The target is a DUF4258 domain-containing protein from an uncultured archaeon.

Target sequence: MKIIFTNHAKVKFKILERHGFKITEDHIKETVENPASKTHGRKDRLIMQRPFDDTHMLRVICEVESNDNVKVIMFYPARRDRYEN

Starting antibody Fv, numbered sequentially along each chain: VH: DVQLQESGPSLVKPSQTLSLTCSVTGDSVSSRSWSWIRKFPGNRLEYMGYVSSTGNALYNPSLKSRISITRDTSKNQYYLDLNSVTTEDTATYYCANTRLDYWGQGTLVTVSA VL: DIVLTQSPATLSVTPGNSVSLSCRASQSVNKGLHWYQQKSHESPRLLIKAASTLASGIPSRFSGSGSGTDFTLSINSVETEDFGMYFCQQGKRLLDTFGGGTKLEIK

The two are predicted to dock like this:
């Protein structure tokens, strides 16, 4: 499966690294292909989540373009606080 | 609130294309993702695929070479086309939203010579 | 991909008694397991979402439990209107799959 990133999404890797989140394209791919949870957002966009570290989940918002291609709209670390998703 | 209604032929000959329409009321076809599911004799359910809110589709790999799911936003409808059918495609066909909480009533399609 | 195995295939029960239906996933689906009821000549109806959350309008005699690979639908004091087919469904992966179903019938 190919993961397609927008230019805005690609820039986000560097921004998150500066804030202490070393999120890679492989982390995104694992979250899309083997999520811990899948839910639906606005217009039934896919919200895929997977544990990233002890305090955060990686959340990926994406759309299917085909059986072989998934487009990443947005991703970010989400805190695991006392309320897990 | 949301209602779905299947329409199309009840009898299709082998090797032909099975074509079904789902009419959606109470919501816009472009605001959600919409699915096709079928139930075989013997009560087995198969998820066939969906068309997304942007018009892209995801298909069950077992059907990928034969299936097309499309939509027409001006008619507020989406469609199933299944090519090269055999008697093993005889089933009740359902349209549904992708969350699977709204279903049509289903339509029986028999594939027979 | 993810195979859902339901057992038993058929369950005979006298109205008023309680039953439990099993669904086992070949891989963990966490809480992403849903239950549907289908009576003769009707469309499937969502009963339980996310393993244990009762869907709107569903009587409280229905309940769901489980996480990971082992899931149970329970019906406390079965009523005559409850007879029919019951399916589990996983929504964790991009493509949904259904279990083979359990037929609940009068004893």
């Amino acid at each position: 499966m190919k993961i397609i990133f927008t230019n805005h999404a690609k820039v986000k890797f560097k921004i998150l690294e500066r804030h202490g989140f070393k999120i890679t394209e492989d982390h995104i791919k694992e979250t899309v292909e083997n999520p811990a949870s899948k839910t639906h957002g606005r217009k039934d966009r896919l919200i895929m989540q997977r544990p990233f570290d002890d305090t955060h989940m990686l959340r990926v918002i994406c759309e299917v373009e085909s059986n072989d291609n998934v487009k990443v709209i947005m991703f970010y670390p989400a805190r695991r606080d006392r309320y897990e998703n | 609130d949301v209602q779905l209604q299947e329409s199309g032929p009840s009898l299709v000959k082998p090797s032909q294309t099975l074509s079904l329409t789902c009419s959606v009321t109470g919501d816009s076809v472009s605001s959600r993702s919409w699915s096709w599911i079928r139930k075989f004799p013997g009560n087995r359910l198969e998820y066939m695929g969906y068309v997304s809110s942007t018009g892209n589709a995801l298909y069950n790999p077992s059907l990928k070479s034969r299936i097309s799911i499309t939509r027409d936003t001006s008619k507020n409808q989406y469609y199933l086309d299944l090519n090269s059918v055999t008697t093993e495609d005889t089933a009740t066909y359902y349209c549904a939203n992708t969350r699977l909480d709204y279903w049509g009533q289903g339509t029986l399609v028999t594939v027979s010579a | 991909d993810i195979v859902l195995t339901q057992s038993p295939a058929t369950l005979s029960v006298t109205p008023g008694n309680s039953v439990s239906l099993s669904c086992r996933a070949s891989q963990s689906v966490n809480k992403g397991l849903h239950w549907y009821q289908q009576k003769s000549h009707e469309s499937p109806r969502l009963l339980i979402k996310a393993a244990s959350t009762l869907a709107s309008g569903i009587p409280s005699r229905f309940s769901g439990s489980g996480s990971g690979t082992d899931f149970t639908l329970s019906i406390n004091s079965v009523e005559t209107e409850d007879f029919g087919m019951y399916f589990c469904q996983q929504g964790k992966r991009l493509l949904d799959t259904f279990g083979g179903g359990t037929k609940l019938e009068i004893k």

All structures here are computed rather than measured, as is every verdict on whether a substitution helps, harms or preserves binding.

With the starting design as the baseline, what is the effect of threonine in place of VH Ser53 and arginine in place of VL Lys92?

Result: The design comes out far behind in the prediction. Ser53 hydrogen-bonds to the backbone of target Lys43, and Lys92 to that of target Pro35. Both substitutions are conservative but add bulk; with no reliable model of the new complex, the cause stays open.

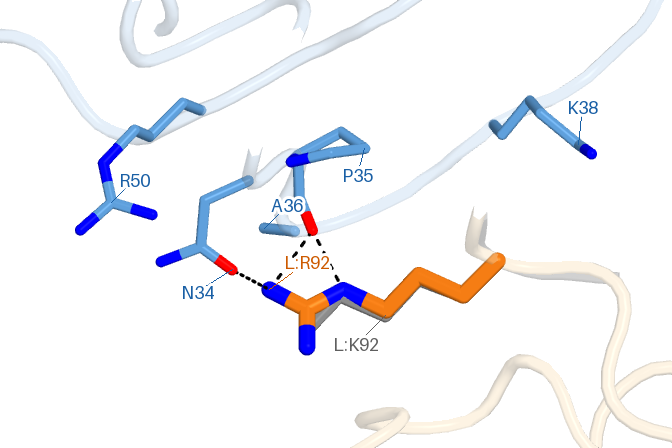
Arginine in place of VL Lys92 near target Asn34, Pro35 and Ala36, with the old side chain gray, the new one orange and target residues blue. Throughout, dashed lines are the polar contacts of just the one model drawn; a bond that most other predictions lack is treated as absent in the text.

What about proline in place of VH Ser53 and lysine in place of VH Ala57?

Result: This is a much poorer predicted binder. Proline removes Ser53's hydroxyl and constrains the loop, while lysine adds length where Ala57 only grazes target residues 64 to 67. Either could disturb CDR-H2, but the new binding geometry is uncertain.

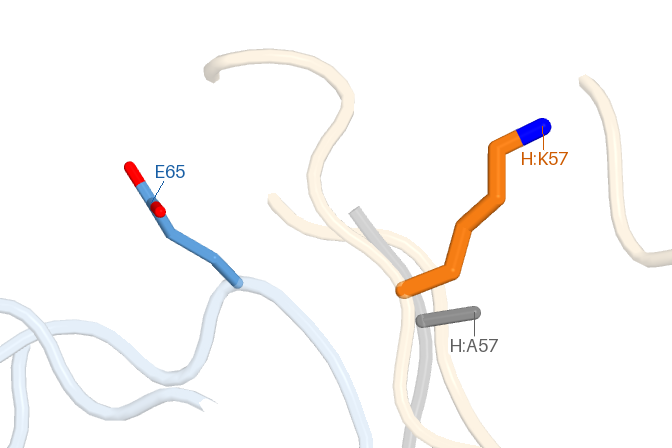
Lysine in place of VH Ala57, beside target Glu65.

How does a design fare with serine in place of VH Thr54 and valine in place of VL Asn30?

Result: It comes out ahead in the prediction and becomes the baseline. Ser54 hydrogen-bonds to target Glu63, which threonine hardly reaches. Val30 still rests against target Ala36 but gives up asparagine's bond to its backbone. Elsewhere, VH Tyr50 gains packing with target Val64, and VH Ser33 loses packing with target Asp44. The Glu63 bond plausibly helps, though neither substitution is tested alone.

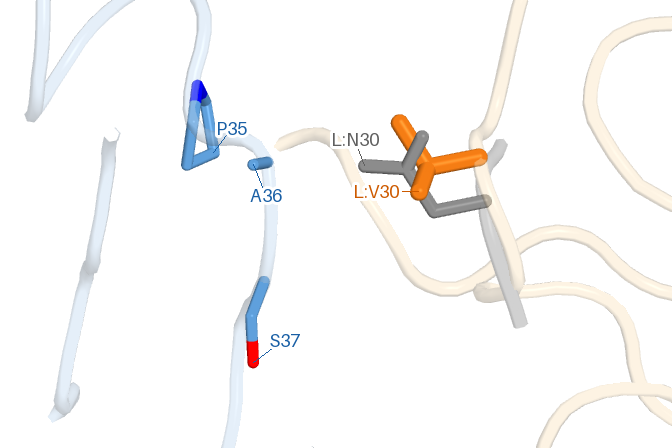
Valine in place of VL Asn30, near target Pro35, Ala36 and Ser37.

What follows from aspartate in place of VH Ser31 and lysine in place of VH Arg32?

Result: The design is expected to be a stronger binder, and both substitutions join the baseline. Asp31, like serine, only skims the target, and Lys32 keeps arginine's contact with target Asp44. VH Ser33 and Thr98 now also pack against Asp44, suggesting a closer fit around that residue.

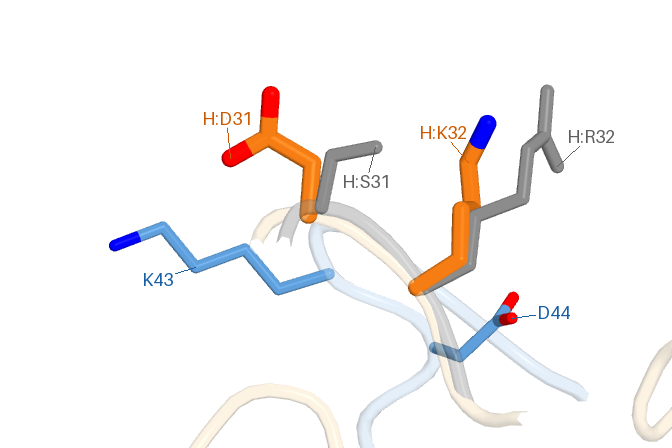
Aspartate and lysine in place of VH Ser31 and Arg32, with target Lys43 and Asp44.

What happens with serine in place of both VH Leu58 and VL Gly91?

Result: The prediction puts this design far behind. Leu58 lies against target Val64 and Asn67, which the shorter, polar serine scarcely reaches. Ser91 keeps the backbone hydrogen bond to target Lys38, but VH Thr98 loses its packing with target Asp44, and VL Lys92 its bond to target Pro35. Lost nonpolar contact probably contributes.

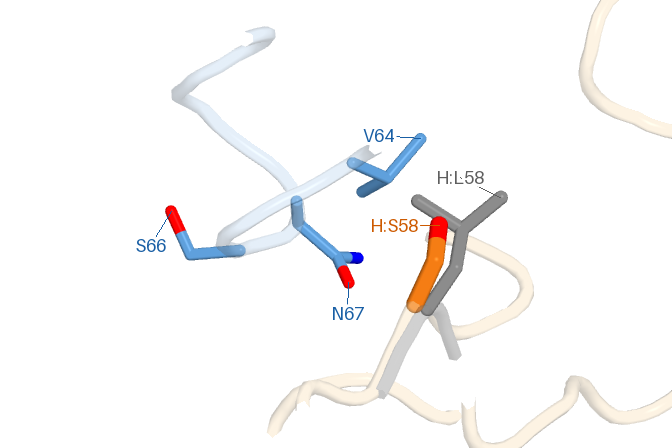
Serine in place of VH Leu58, near target Val64, Ser66 and Asn67.

How does leucine in place of VH Thr98, with glycine in place of VL Arg93, compare with the baseline?

Result: The two come out about level in the prediction, so the baseline stays. Leu98 covers target His40 and Asp44 as threonine does. Position 93 bonds to target Lys38 through its own backbone, which glycine can also supply. VL Lys92 loses its bond to target Pro35 with no evident net cost.

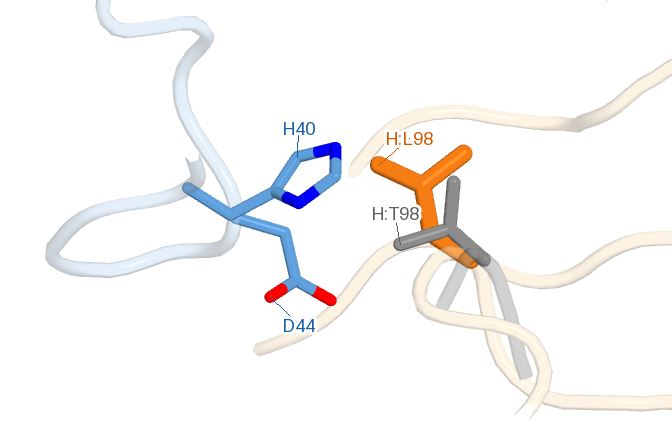
Leucine in place of VH Thr98, with target His40 and Asp44.

What is the effect of isoleucine in place of VH Leu58 and lysine in place of VL Leu94?

Result: A much weaker binder is expected. Leu94 sits against target Met48, a nonpolar neighbor likely to suit a charge poorly, and isoleucine changes the shape presented to target Val64. These are inferences, since the variant cannot be placed with confidence.

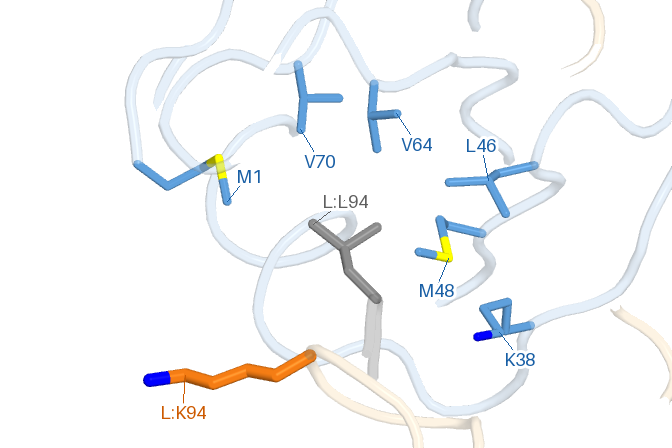
Lysine in place of VL Leu94, overlaid on the baseline pose, near target Met1, Leu46 and Met48.

What about proline in place of VH Ser33 and glutamate in place of VH Tyr59?

Result: This design falls far behind in the prediction. Both original residues hydrogen-bond through their backbones, Ser33 to target Asp44 and Tyr59 to target Asn67. Proline lacks a backbone NH and could disrupt the first bond, although no dependable structure shows this.

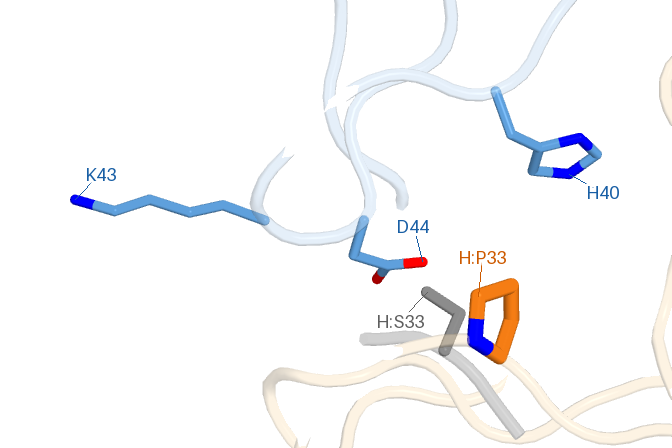
Proline in place of VH Ser33, near target His40, Lys43 and Asp44.

What comes of glutamate in place of VH Arg99 and serine in place of VL Val30?

Result: The pair makes a far poorer predicted binder. Arg99 lies along target His40 and bonds to its backbone, while Val30 contacts target Ala36. The new arrangement is unresolved, but glutamate lacks arginine's hydrogen-bond donors and may repel nearby target Asp44.

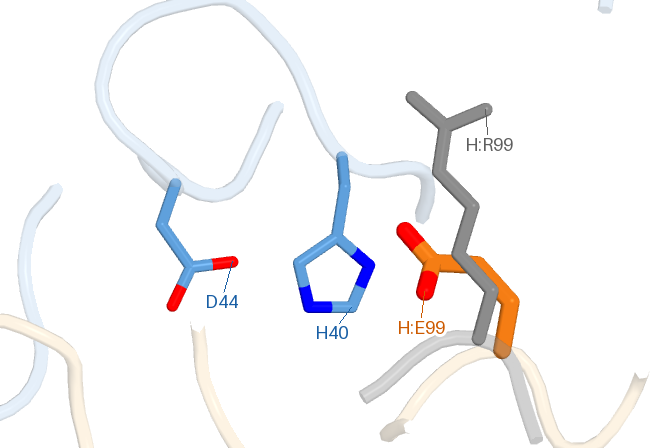
Glutamate in place of VH Arg99, with target His40 and Asp44.

How does a design fare with tyrosine in place of VH Leu58 and aspartate in place of VH Arg99?

Result: It is expected to bind much more weakly. Aspartate may be too short for target His40 and unsuitably charged for target Asp44, while tyrosine brings a large ring to target Val64 and Asn67. The modelled complex is too uncertain to show either effect.

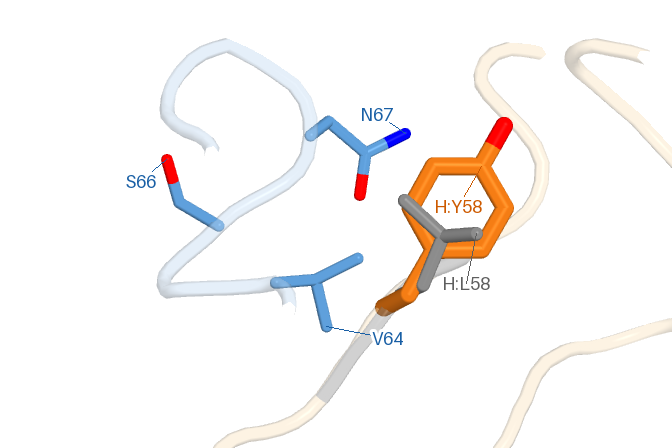
Tyrosine in place of VH Leu58, overlaid on the baseline pose, near target Val64, Ser66 and Asn67.

What if tyrosine in place of VH Leu58 comes instead with threonine in place of VH Ser54?

Result: The design comes out behind the baseline in the prediction. Tyr58 keeps the packing with target Val64 and Asn67, and VL Leu94 gains contact with Val64, but Thr54 loses the hydrogen bond to target Glu63. This again points to serine at 54, without ruling out a cost from tyrosine.

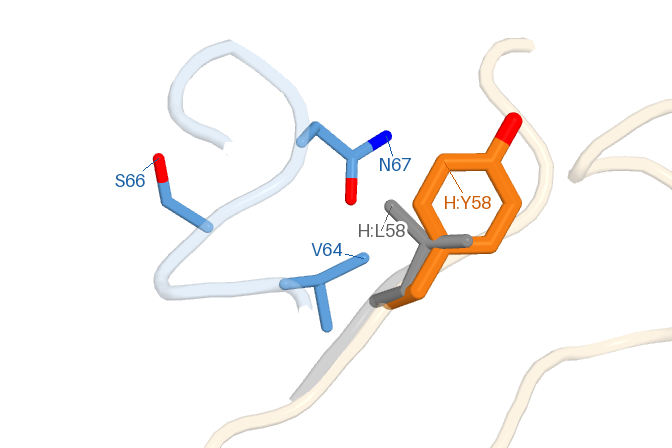
Tyrosine in place of VH Leu58, with target Val64, Ser66 and Asn67.

What follows from aspartate in place of VH Arg99 and lysine in place of VL Arg93?

Result: Predicted binding is far weaker. No trustworthy pose emerges, but lysine keeps the charge at 93 and could keep its backbone bond to target Lys38. Suspicion therefore falls mainly on exchanging Arg99 for an acid beside target His40 and Asp44.

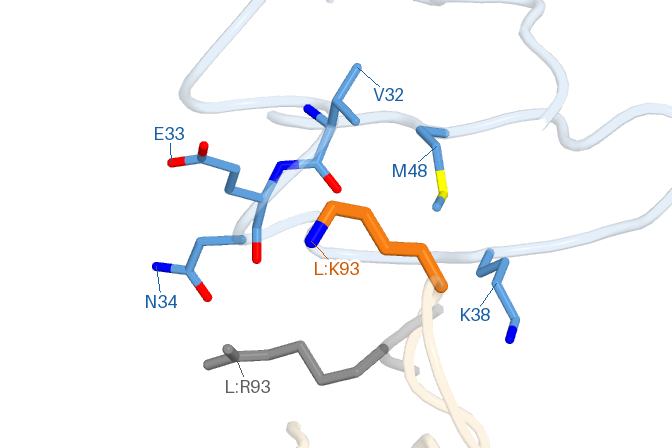
Lysine in place of VL Arg93, overlaid on the baseline pose, near target Glu33, Asn34 and Lys38.

What happens with glutamine in place of VH Leu58 and isoleucine in place of VL Leu94?

Result: This is a much poorer predicted binder. The leucines meet target Val64 and Met48, respectively. Added polarity at one or altered branching at the other could spoil the fit, though the new contacts cannot be reliably assigned.

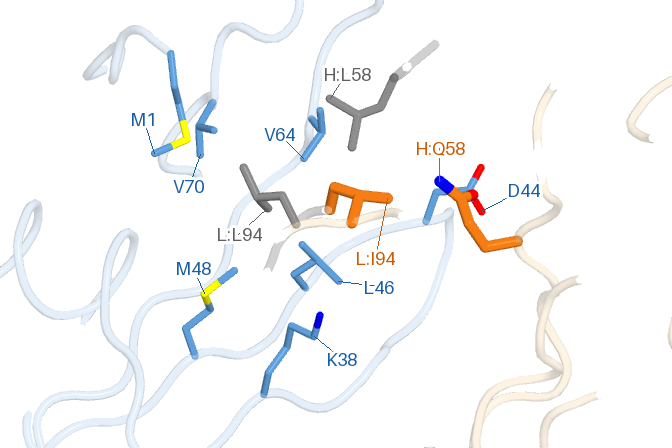
Glutamine in place of VH Leu58 and isoleucine in place of VL Leu94, near target Met1, Met48 and Val64.

What about tryptophan in place of VH Asp31 and lysine in place of VH Ser54?

Result: The design lands far behind in the prediction. Lys54 replaces the hydrogen bond to target Glu63 with a salt bridge, but also approaches positively charged target Arg45. Trp31 only brushes target Asp44. VH Ser33 and Ser53 gain hydrogen bonds to Asp44, while VH Lys32 and Ser33 stop packing against it and Ser53 loses its bond to target Lys43. Repulsion and rearrangement may outweigh the new bonds.

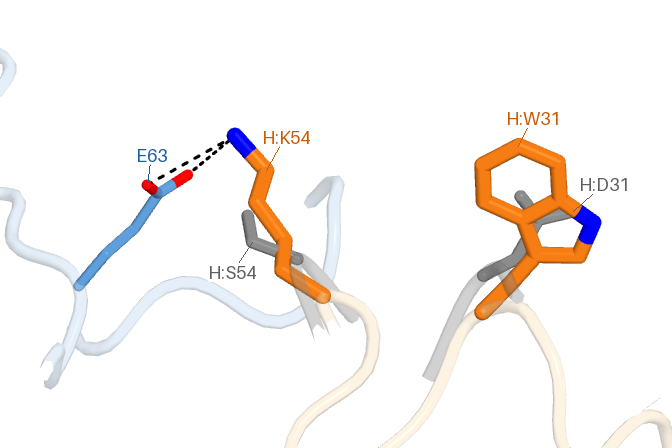
Tryptophan and lysine in place of VH Asp31 and Ser54, with target Glu63.

What is the effect of lysine in place of VH Ser33 and glutamine in place of VH Arg99?

Result: A far weaker binder is expected. Lysine may crowd the spot where small Ser33 meets target Asp44, and glutamine lacks arginine's reach and charge beside target His40. Without a credible bound structure, both explanations are tentative.

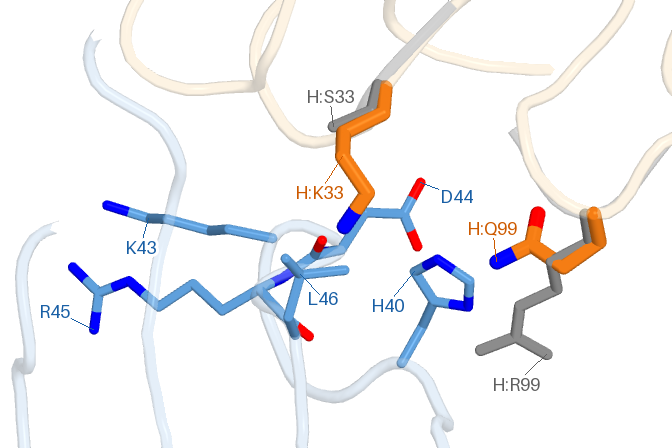
Lysine and glutamine in place of VH Ser33 and Arg99, overlaid on the baseline pose, near target His40 and Asp44.

What comes of phenylalanine in place of VH Tyr59 and valine in place of VL Lys92?

Result: This is a better predicted binder and becomes the baseline. Phe59 keeps the backbone hydrogen bond to target Asn67, which needs no hydroxyl. Val92 touches the target only lightly, giving up lysine's packing and its bonds to target Asn34 and Pro35. VH Lys64 also loses its salt bridge with target Asp68. The contacts do not explain the gain.

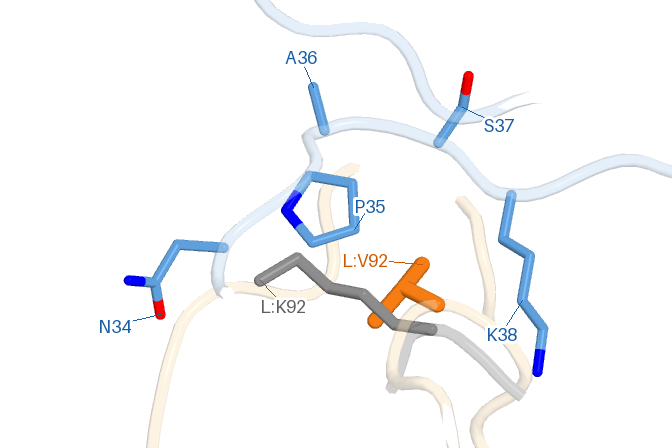
Valine in place of VL Lys92, beside target Asn34 through Lys38.

How does a design fare with leucine in place of VH Ala57 and glycine in place of VH Leu58?

Result: It comes out far behind in the prediction. Glycine removes the side chain covering target Val64 and Asn67, and a leucine one position earlier probably cannot stand in for it. The variant's placement on the target remains uncertain.

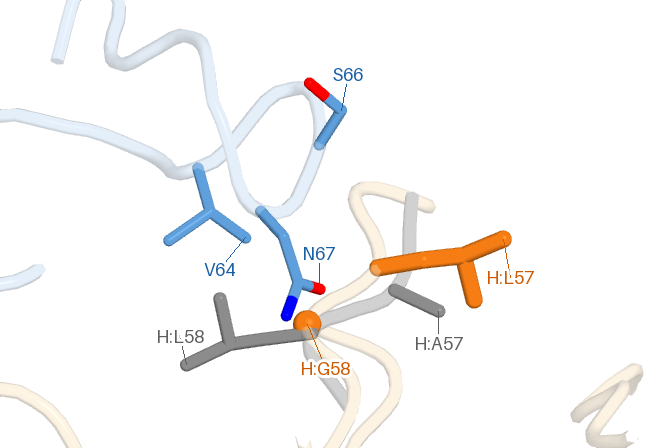
Leucine and glycine in place of VH Ala57 and Leu58, overlaid on the baseline pose, near target Val64, Ser66 and Asn67.

The best design overall carries VH Asp31, Lys32, Ser54 and Phe59 with VL Val30 and Val92. It has a confidently modelled interface and is a far better predicted binder than the start.

Final sequence: VH: DVQLQESGPSLVKPSQTLSLTCSVTGDSVSDKSWSWIRKFPGNRLEYMGYVSSSGNALFNPSLKSRISITRDTSKNQYYLDLNSVTTEDTATYYCANTRLDYWGQGTLVTVSA VL: DIVLTQSPATLSVTPGNSVSLSCRASQSVVKGLHWYQQKSHESPRLLIKAASTLASGIPSRFSGSGSGTDFTLSINSVETEDFGMYFCQQGVRLLDTFGGGTKLEIK

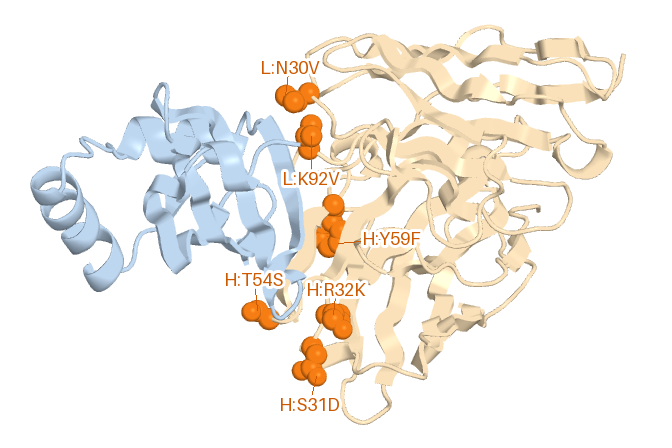
The final complex, with the target pale blue, the binder pale orange and side chains that differ from the start as orange spheres.

Because substitutions come in pairs, preferences at single positions are inferred. Around target His40, Lys43 and Asp44, the predictions favor small serines at VH 33 and 53 and arginine at VH 99, which forms a salt bridge with Asp44 in the final model. They favor serine at VH 54 to bond with target Glu63, leucine at VH 58 against target Val64 and Asn67, and leucine at VL 94 against target Met1 and Met48. VL Asp96, never varied, pairs with target Lys38.

VH 59 and VL 93 bond through their backbones and accept some side-chain changes, while VL 30 and 92 accept valine despite losing hydrogen bonds. The predictions argue against an acid at VH 99, proline at VH 33 or 53, a positive charge at VH 54 near target Arg45, and replacing either interface leucine.